Nanobody mutations against the ribonuclease P protein component from Halieaceae

Target, ribonuclease P protein component (possibly one domain of it): MTDSKQDSSFGRHKRLLTKSDYQHVFDNAPFKASSQSFLLLAKPSLGDTSRLGLVIAKKHIKTAVGRNRVKRQARELFRCQKEGALPLDMILLARSGAGSLDTKFIRIAITKMIEKVQTQASRNVSEHRKANASVAD
Starting binder, a nanobody (VHH): EVQLVESGGGLVQAGESLRLSCAASGSLSGLFMIGWYRQPPGKQREGVAAIYLGYMIWYAESVKGRFAISKANAKNTVYLQMNSLRPEDTAVYYCKVHLIRPLYWGQGTQVTVSS

A model of the two together, with the target as the first chain:
């Protein structure tokens, strides 16, 4: 994946940019994962690649340093998704207490949530195909 | 392996309708997405409408309310009903299928809308 090295590290095509982009995912997101400190919502992406949006509110993480730390970890882990991952638009929301987590635990939580929504998407595809076959469209 | 054949394109006047068809042959095991993209003259390919997970429908903002996507599962065919066509809808329209692993494109069908 050579273009990710030089792909603007700020890649606009990998981010949810507008209120409409965020609302699209919020509306009936079929895939969800949660932990004590985070919520991840996911919906199939319009493009061939996944996109990430962040809702890291001051009311949940009081300091800018804490908010930026979570944002940095989320973006890094999002970029490191395995080859063959389904293209999902994702929103990571912080809950109260997320800013007090050690970086190691932030990374573990986000990694597990990303894996969970990808697994949900893959299972949903398999189960929907099976249901269609048995109904005889 | 999946092959996609688009049809239904042509020349129409603004305000008229067209219906595009995309017939898929081969196995659609693990179907994540099937839908339509278009490439206007001199522009990059853009999404138009899609069905995700066999039921979740999405439309580009520019076509909402004018275009309707549907799928005939028994025929392995997806349709794009395009109403109230405008000159800016002029493009080569492509069918696209995304399975869990492979991604497939059709050859495209030309739609030209004259004023």
């Amino acid at each position: 994946m050579t273009d990710s090295k030089q792909d603007s590290s700020f890649g606009r095509h990998k981010r949810l940019l507008t209120k409409s982009d965020y609302q699209h995912v919020f509306d009936n997101a079929p895939f969800k994962a949660s932990s004590q400190s985070f919520l991840l919502l996911a919906k199939p992406s319009l493009g061939d690649t996944s996109r990430l949006g962040l809702v890291i509110a001051k009311k949940h993480i009081k300091t800018a340093v804490g908010r930026n730390r979570v944002k940095r970890q989320a973006r890094e882990l999002f970029r490191c998704q395995k080859e063959g991952a389904l293209p999902l638009d994702m929103i990571l929301l912080a809950r109260s207490g997320a800013g007090s987590l050690d970086t190691k635990f932030i990374r573990i939580a986000i990694t597990k949530m990303i894996e969970k929504v990808q697994t949900q998407a893959s299972r949903n595809v398999s189960e929907h195909r099976k249901a269609n076959a048995s109904v005889a469209d | 392996e999946v092959q996609l054949v688009e049809s239904g394109g042509g020349l129409v006047q603004a305000g008229e309708s067209l219906r595009l068809s995309c017939a898929a042959s081969g196995s659609l095991s693990g179907l994540f997405m099937i839908g339509w993209y278009r490439q206007p003259p001199g522009k990059q390919r853009e999404g138009v409408a899609a069905i995700y997970l066999g039921y979740m429908i999405w439309y580009a903002e520019s076509v909402k309310g004018r275009f309707a996507i549907s799928k005939a599962n028994a025929k392995n065919t997806v349709y794009l009903q395009m109403n109230s066509l405008r000159p800016e809808d002029t493009a080569v329209y492509y069918c696209k299928v995304h399975l869990i692993r492979p991604l497939y494109w059709g050859q495209g069908t030309q739609v030209t809308v004259s004023s």

Both chains are numbered sequentially from the first residue shown, so the nanobody numbers do not follow an antibody scheme. The target is the protein subunit of ribonuclease P, the enzyme that trims the 5′ end of precursor tRNAs. All structures here are computed models, and the binding outcomes, however plausible, are likewise predictions rather than measurements.

The site on the target combines a greasy patch with charged and polar surroundings. F31, P44, L86, P87 and V125 supply most of the hydrophobic surface. K43 offers a positive charge and D48 a negative one, while N124, H128 and N132 add polar groups. In the starting model, binder F32 sits in CDR1 against P44, L86, P87, L88 and V125. CDR2 lies along the strand and loop around P44 to L46, through Y52, L53, M56 and W58. In CDR3, K96 forms a salt bridge with target D48, H98 packs against P87, and I100 packs against V125. Each trial below changes one binder residue in the template, the best design so far.

Trial 1. The mutation is L53E, in CDR2. In the template, L53 rests against target F31 and P44, and its backbone hydrogen-bonds to H128. Seemingly, the L53E variant's predicted affinity for the target, compared with that of the template, is lower. The model does not place E53 reliably enough to list its contacts. A likely reason is that glutamate brings a negative charge to a spot where leucine was covering hydrophobic surface. The template stays as it is.

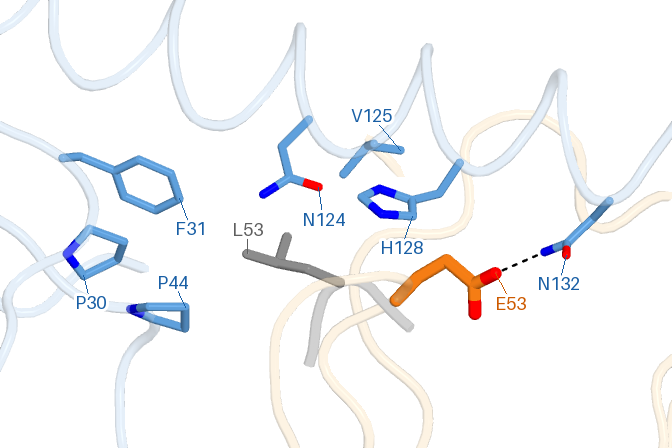
L53E in close-up, with the old side chain gray, the new one orange and target residues blue, among them F31, P44 and H128. Here and below, any dashes link polar atoms that lie close in one sampled model; a bond that most other predictions lack is treated as absent in the text.

Trial 2. The mutation is G54S, next door in CDR2. G54 has no side chain and only grazes target H128. After G54S, the binder is expected to show rough parity in affinity with the template. In the model S54 now packs against H128 and hydrogen-bonds to N132, yet these additions bring no clear predicted gain, and the contacts do not say why. The mutation is not carried forward.

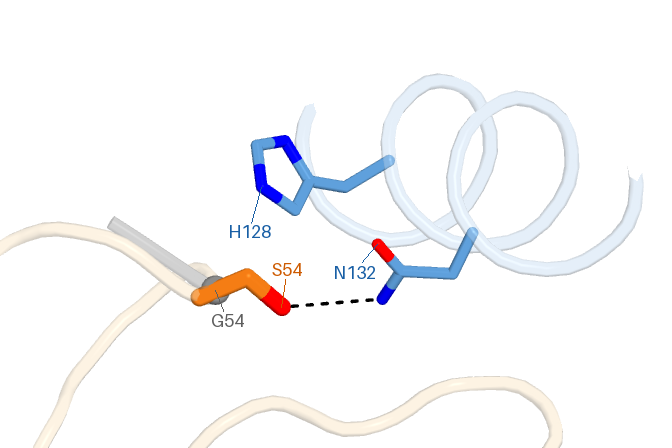
G54S in close-up, with target residues H128 and N132.

Trial 3. The mutation is H98S, in CDR3. H98 packs its ring against target P87. The H98S variant shows poorer predicted binding. No dependable position emerges for S98, so its contacts remain open. Serine is much smaller than histidine and has no ring, so it probably covers less of the proline. The template keeps H98.

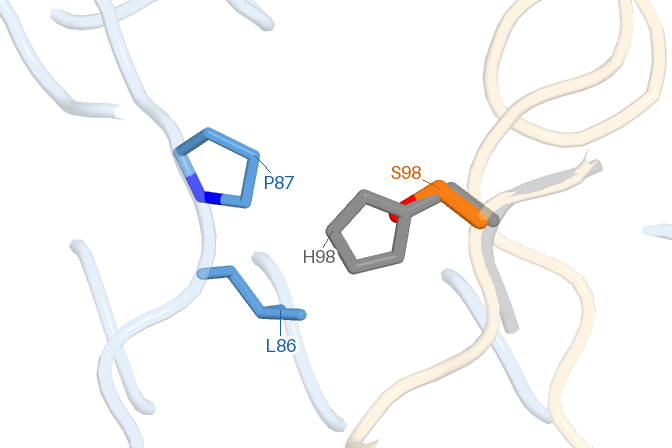
H98S in close-up, with target residues L86 and P87.

Trial 4. The mutation is Y55R, in CDR2. Y55 lies at the edge of the interface, lightly touching target P30 and N124. Seemingly, the Y55R variant's affinity, compared with that of the template, is lower, as far as the prediction goes. Where R55 settles is uncertain in the model. One plausible reading is that this edge favors tyrosine's aromatic ring over a flexible, positively charged chain. Y55 remains in the template.

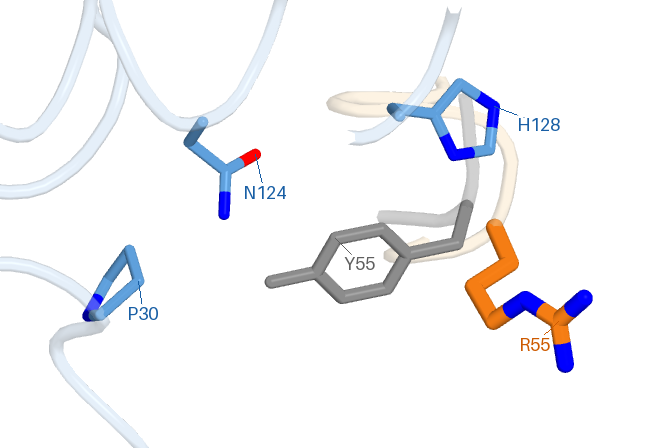
Y55R in close-up, with target residues P30, N124 and H128.

Trial 5. The mutation is F32M, in CDR1. F32 is the most heavily engaged residue of the starting interface, packing against target P44, L86, P87, L88 and V125. After F32M, the binder is predicted to show a loss in affinity relative to the template. The model is unsure of M32's placement. Methionine is also hydrophobic, so greasiness alone seems not to be enough; the flat aromatic ring may be what suits this patch. F32 stays.

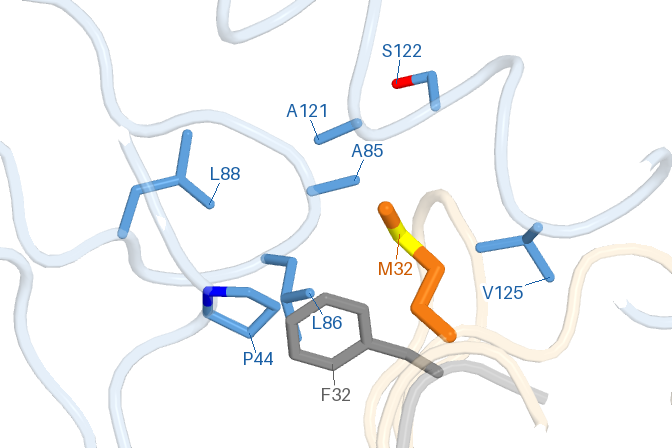
F32M in close-up, with target residues including P44, L86, L88 and V125.

Trial 6. The mutation is L103K, late in CDR3. L103 has no steady contact with the target. The L103K variant shows better predicted binding. K103 comes only lightly into contact with target D48, and elsewhere binder Y52 now also packs against L46. A lysine near an aspartate should be favorable through opposite charges, though so light a contact makes this a tentative explanation. L103K is carried forward, and the template now contains it.

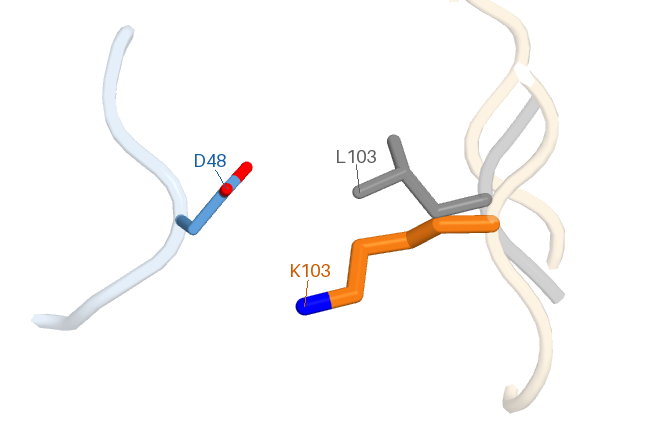
L103K in close-up, with target residue D48.

Trial 7. The mutation is L99E, in CDR3. L99 merely brushes target L86. Seemingly, the L99E variant's predicted affinity, compared with that of the template, is far lower. The model gives no trustworthy position for E99. Since the leucine it replaces has so little contact with the target, the contacts do not explain a loss this large. The template keeps L99.

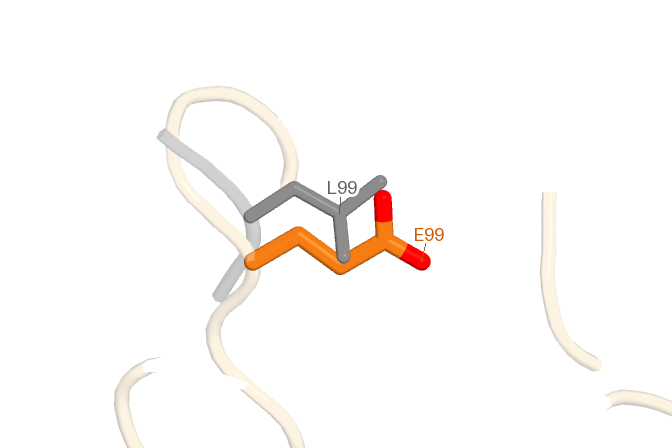
L99E in close-up; no target residue is close enough to be drawn.

Trial 8. The mutation is L53I, a return to the CDR2 position of trial 1. L53 still packs against target F31 and P44. After L53I, the binder is predicted to show a large loss in affinity relative to the template. I53 has no well-defined placement in the model. Isoleucine is as hydrophobic as leucine and of the same size, but it branches closer to the backbone, so the shape of the side chain probably matters here as well as its greasiness. The template is unchanged.

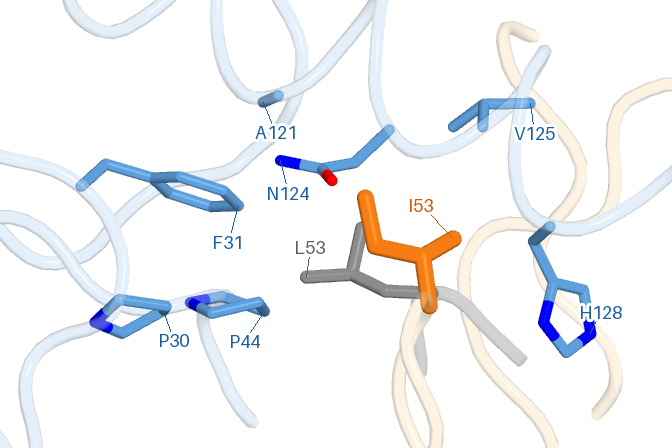
L53I in close-up, with target residues including F31, P44, N124 and V125.

Trial 9. The mutation is G54M, at the CDR2 glycine of trial 2. In the current template, G54 has no steady contact with the target. The G54M variant shows poorer predicted binding. M54 does pack against target H128, so the added contact does not pay off. The bulk of methionine may be hard to fit at a position where the much smaller serine was tolerated. G54 is retained.

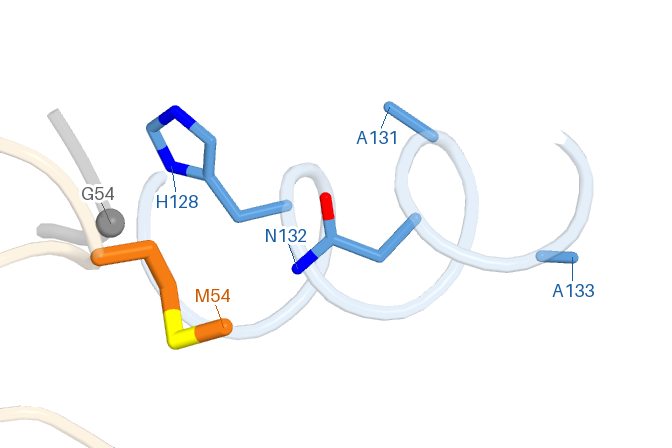
G54M in close-up, with target residues H128, A131, N132 and A133.

Trial 10. The mutation is W58E, in CDR2. W58 packs against target L46. Seemingly, the W58E variant's predicted affinity for the target, compared with that of the template, is far higher. E58 forms a salt bridge with target K43, a natural match of opposite charges. The whole binder also shifts in the model, and some packing disappears: Y52 on L46, L53 on P44 and M56 on K43. The salt bridge is the likeliest reason for the gain, but the shift may contribute. W58E joins L103K in the template.

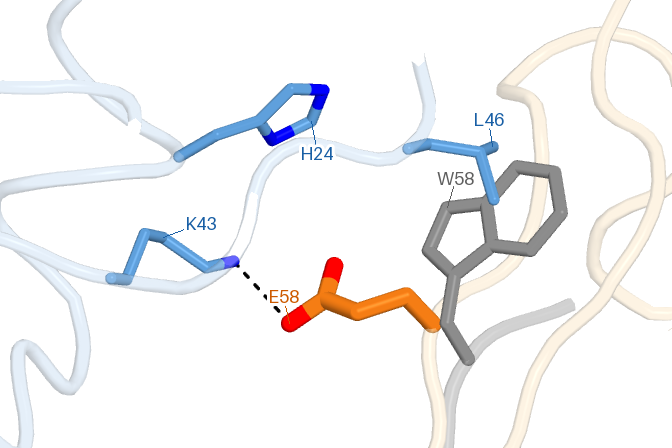
W58E in close-up, with target residues H24, K43 and L46.

Trial 11. The mutation is Y52W, in CDR2. Y52 packs against target P44, and its side chain hydrogen-bonds to the backbone of S45 and L46. After Y52W, the binder is predicted to show a large loss in affinity relative to the template. W52 packs against P44, S45 and L46, but those hydrogen bonds are gone. The binder shifts, and M56 trades P44 for K43. The larger tryptophan lacks tyrosine's hydroxyl, and packing alone seems a poor substitute. Y52 stays.

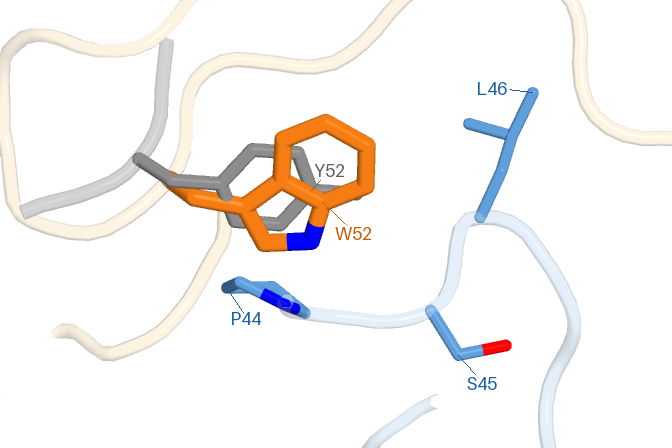
Y52W in close-up, with target residues P44, S45 and L46.

Trial 12. The mutation is F32L, at the CDR1 position of trial 5. F32 now packs against target P44, L86, P87 and V125. The F32L variant shows poorer predicted binding. L32 reaches only L86 and S122, and the binder shifts. Y37 gains packing on L46, Y52 gains packing on L86, and H98 gains a hydrogen bond to the backbone of A85, but K96 loses its salt bridge with D48 and I100 its packing on V125. Leucine, smaller and without a ring, probably fills the patch less well. The template keeps F32.

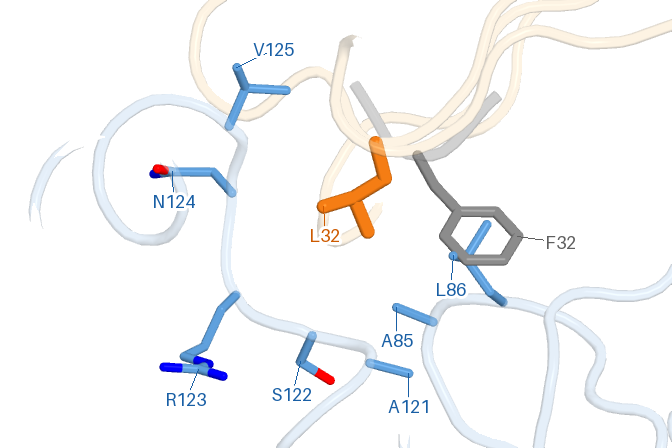
F32L in close-up, with target residues including L86, S122 and V125.

Trial 13. The mutation is Y59H, at the end of CDR2. Y59 only skims target L46. Seemingly, the Y59H variant's predicted affinity, compared with that of the template, is about the same. H59 skims L46 just as lightly, so exchanging one ring for another at this margin probably changes little. The mutation is not adopted.

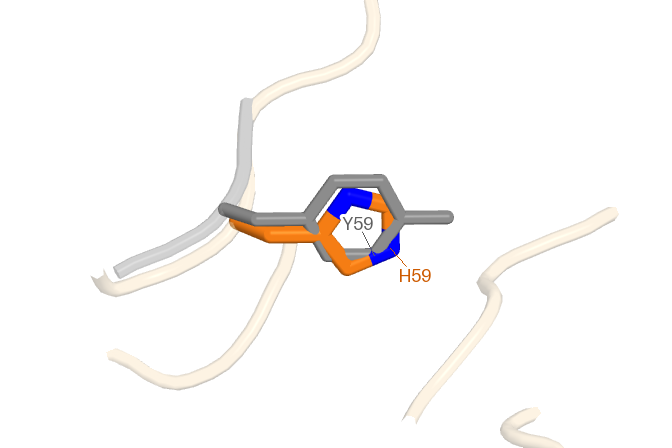
Y59H in close-up; no target residue is close enough to be drawn.

Trial 14. The mutation is F32H, again in CDR1. F32 packs against target P44, L86, P87 and V125. After F32H, the binder is predicted to show a large loss in affinity relative to the template. H32 cannot be placed with confidence. Histidine keeps an aromatic ring, but a smaller and more polar one, which probably suits this greasy patch poorly. F32 stays once more.

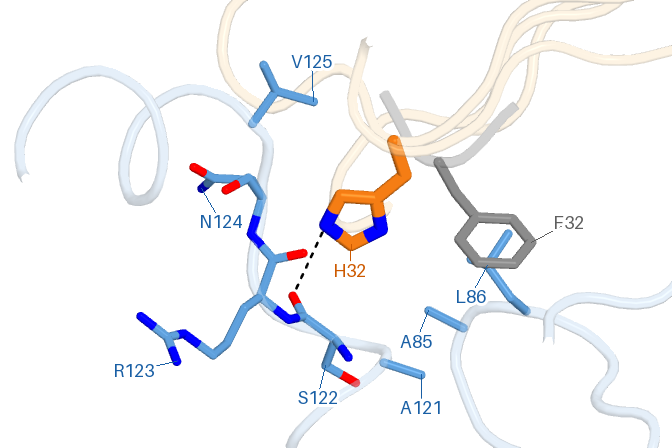
F32H in close-up, with target residues including L86, S122 and V125.

Trial 15. The mutation is M56F, in CDR2. M56 packs against target P30 and P44. The M56F variant shows poorer predicted binding. F56 touches more of the target, namely N28, P30, K43 and P44, and L53 gains packing on N124. Against that, F32 loses its packing on P44. The bulkier ring may crowd its neighbors, but the contacts do not settle the matter. M56 remains.

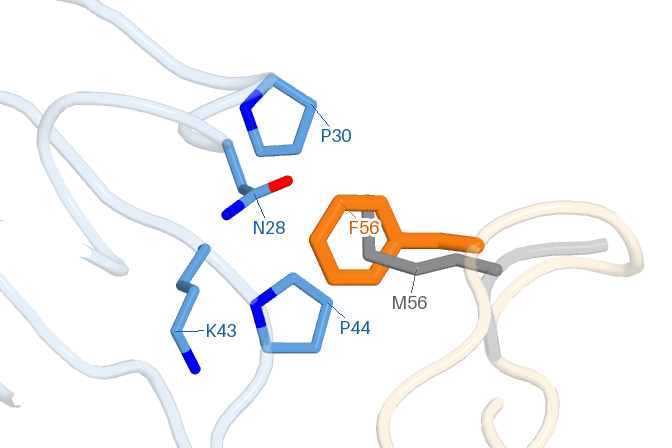
M56F in close-up, with target residues N28, P30, K43 and P44.

Trial 16. The mutation is L53F, at the CDR2 position of trials 1 and 8. In the current template, L53 packs only against target F31. Seemingly, the L53F variant's predicted affinity for the target, compared with that of the template, is higher. F53 packs against F31, P44, N124 and V125, while nearby Y55 gains a hydrogen bond to N124 and packing on H128. The larger aromatic side chain probably covers more of the hydrophobic surface. L53F is carried forward alongside L103K and W58E.

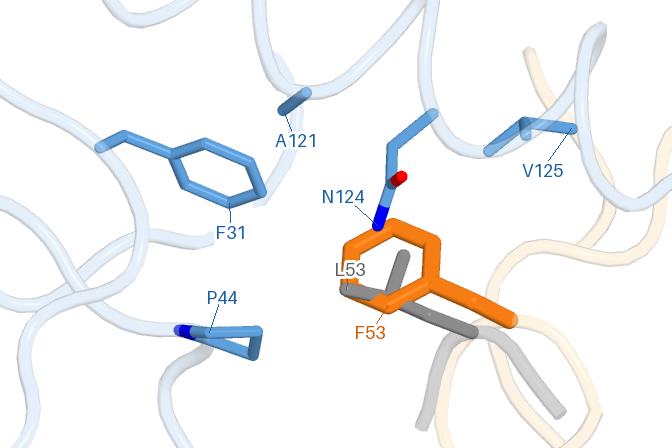
L53F in close-up, with target residues F31, P44, A121, N124 and V125.

Trial 17. The mutation is S29G, in CDR1. S29 touches target R129 only faintly. After S29G, the binder is expected to show near parity in affinity with the template. G29 has no steady contact with the target, and so slight a contact probably had little to give up. The template keeps S29.

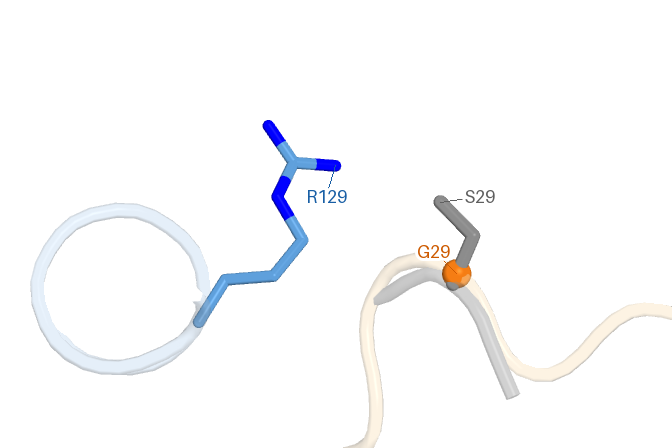
S29G in close-up, with target residue R129.

The best design overall is therefore the starting nanobody with L53F, W58E and L103K. It is predicted to bind far better than the start, and the model is confident of its interface.

Final design: EVQLVESGGGLVQAGESLRLSCAASGSLSGLFMIGWYRQPPGKQREGVAAIYFGYMIEYAESVKGRFAISKANAKNTVYLQMNSLRPEDTAVYYCKVHLIRPKYWGQGTQVTVSS

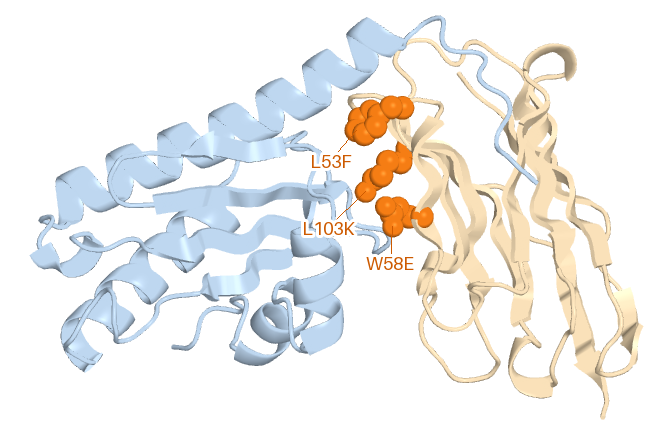
The whole final complex, with the target pale blue, the binder pale orange, and the side chains at 53, 58 and 103 as orange spheres.

What this target wants from a binder, as far as the predictions go, is aromatic cover for its greasy patch and charges matched to the residues around it. Position 32 favors phenylalanine: methionine, leucine and histidine all rank lower, so neither greasiness nor a ring suffices alone. Position 53 also favors phenylalanine, over leucine, while glutamate and isoleucine lose. Position 52 favors tyrosine, which combines packing on P44 with hydrogen bonds to the target's backbone; tryptophan packs but loses those bonds.

For charge, glutamate at 58 answers K43, though the shift of the binder leaves its exact share of the gain open. K96 pairs with D48 but is never varied, and lysine at 103 helps near the same aspartate for reasons less certain. H98 is preferred to serine against P87, and Y55 to arginine beside N124 and H128.

The predictions advise against acidic side chains at 53 and 99, and against extra bulk at 54 and 56, where methionine and phenylalanine respectively add contacts yet rank lower. Positions 29 and 59 tolerate the single mutation tried at each. New contacts alone are thus a poor guide: what counts is whether the side chain's size, shape and charge suit the surface it meets.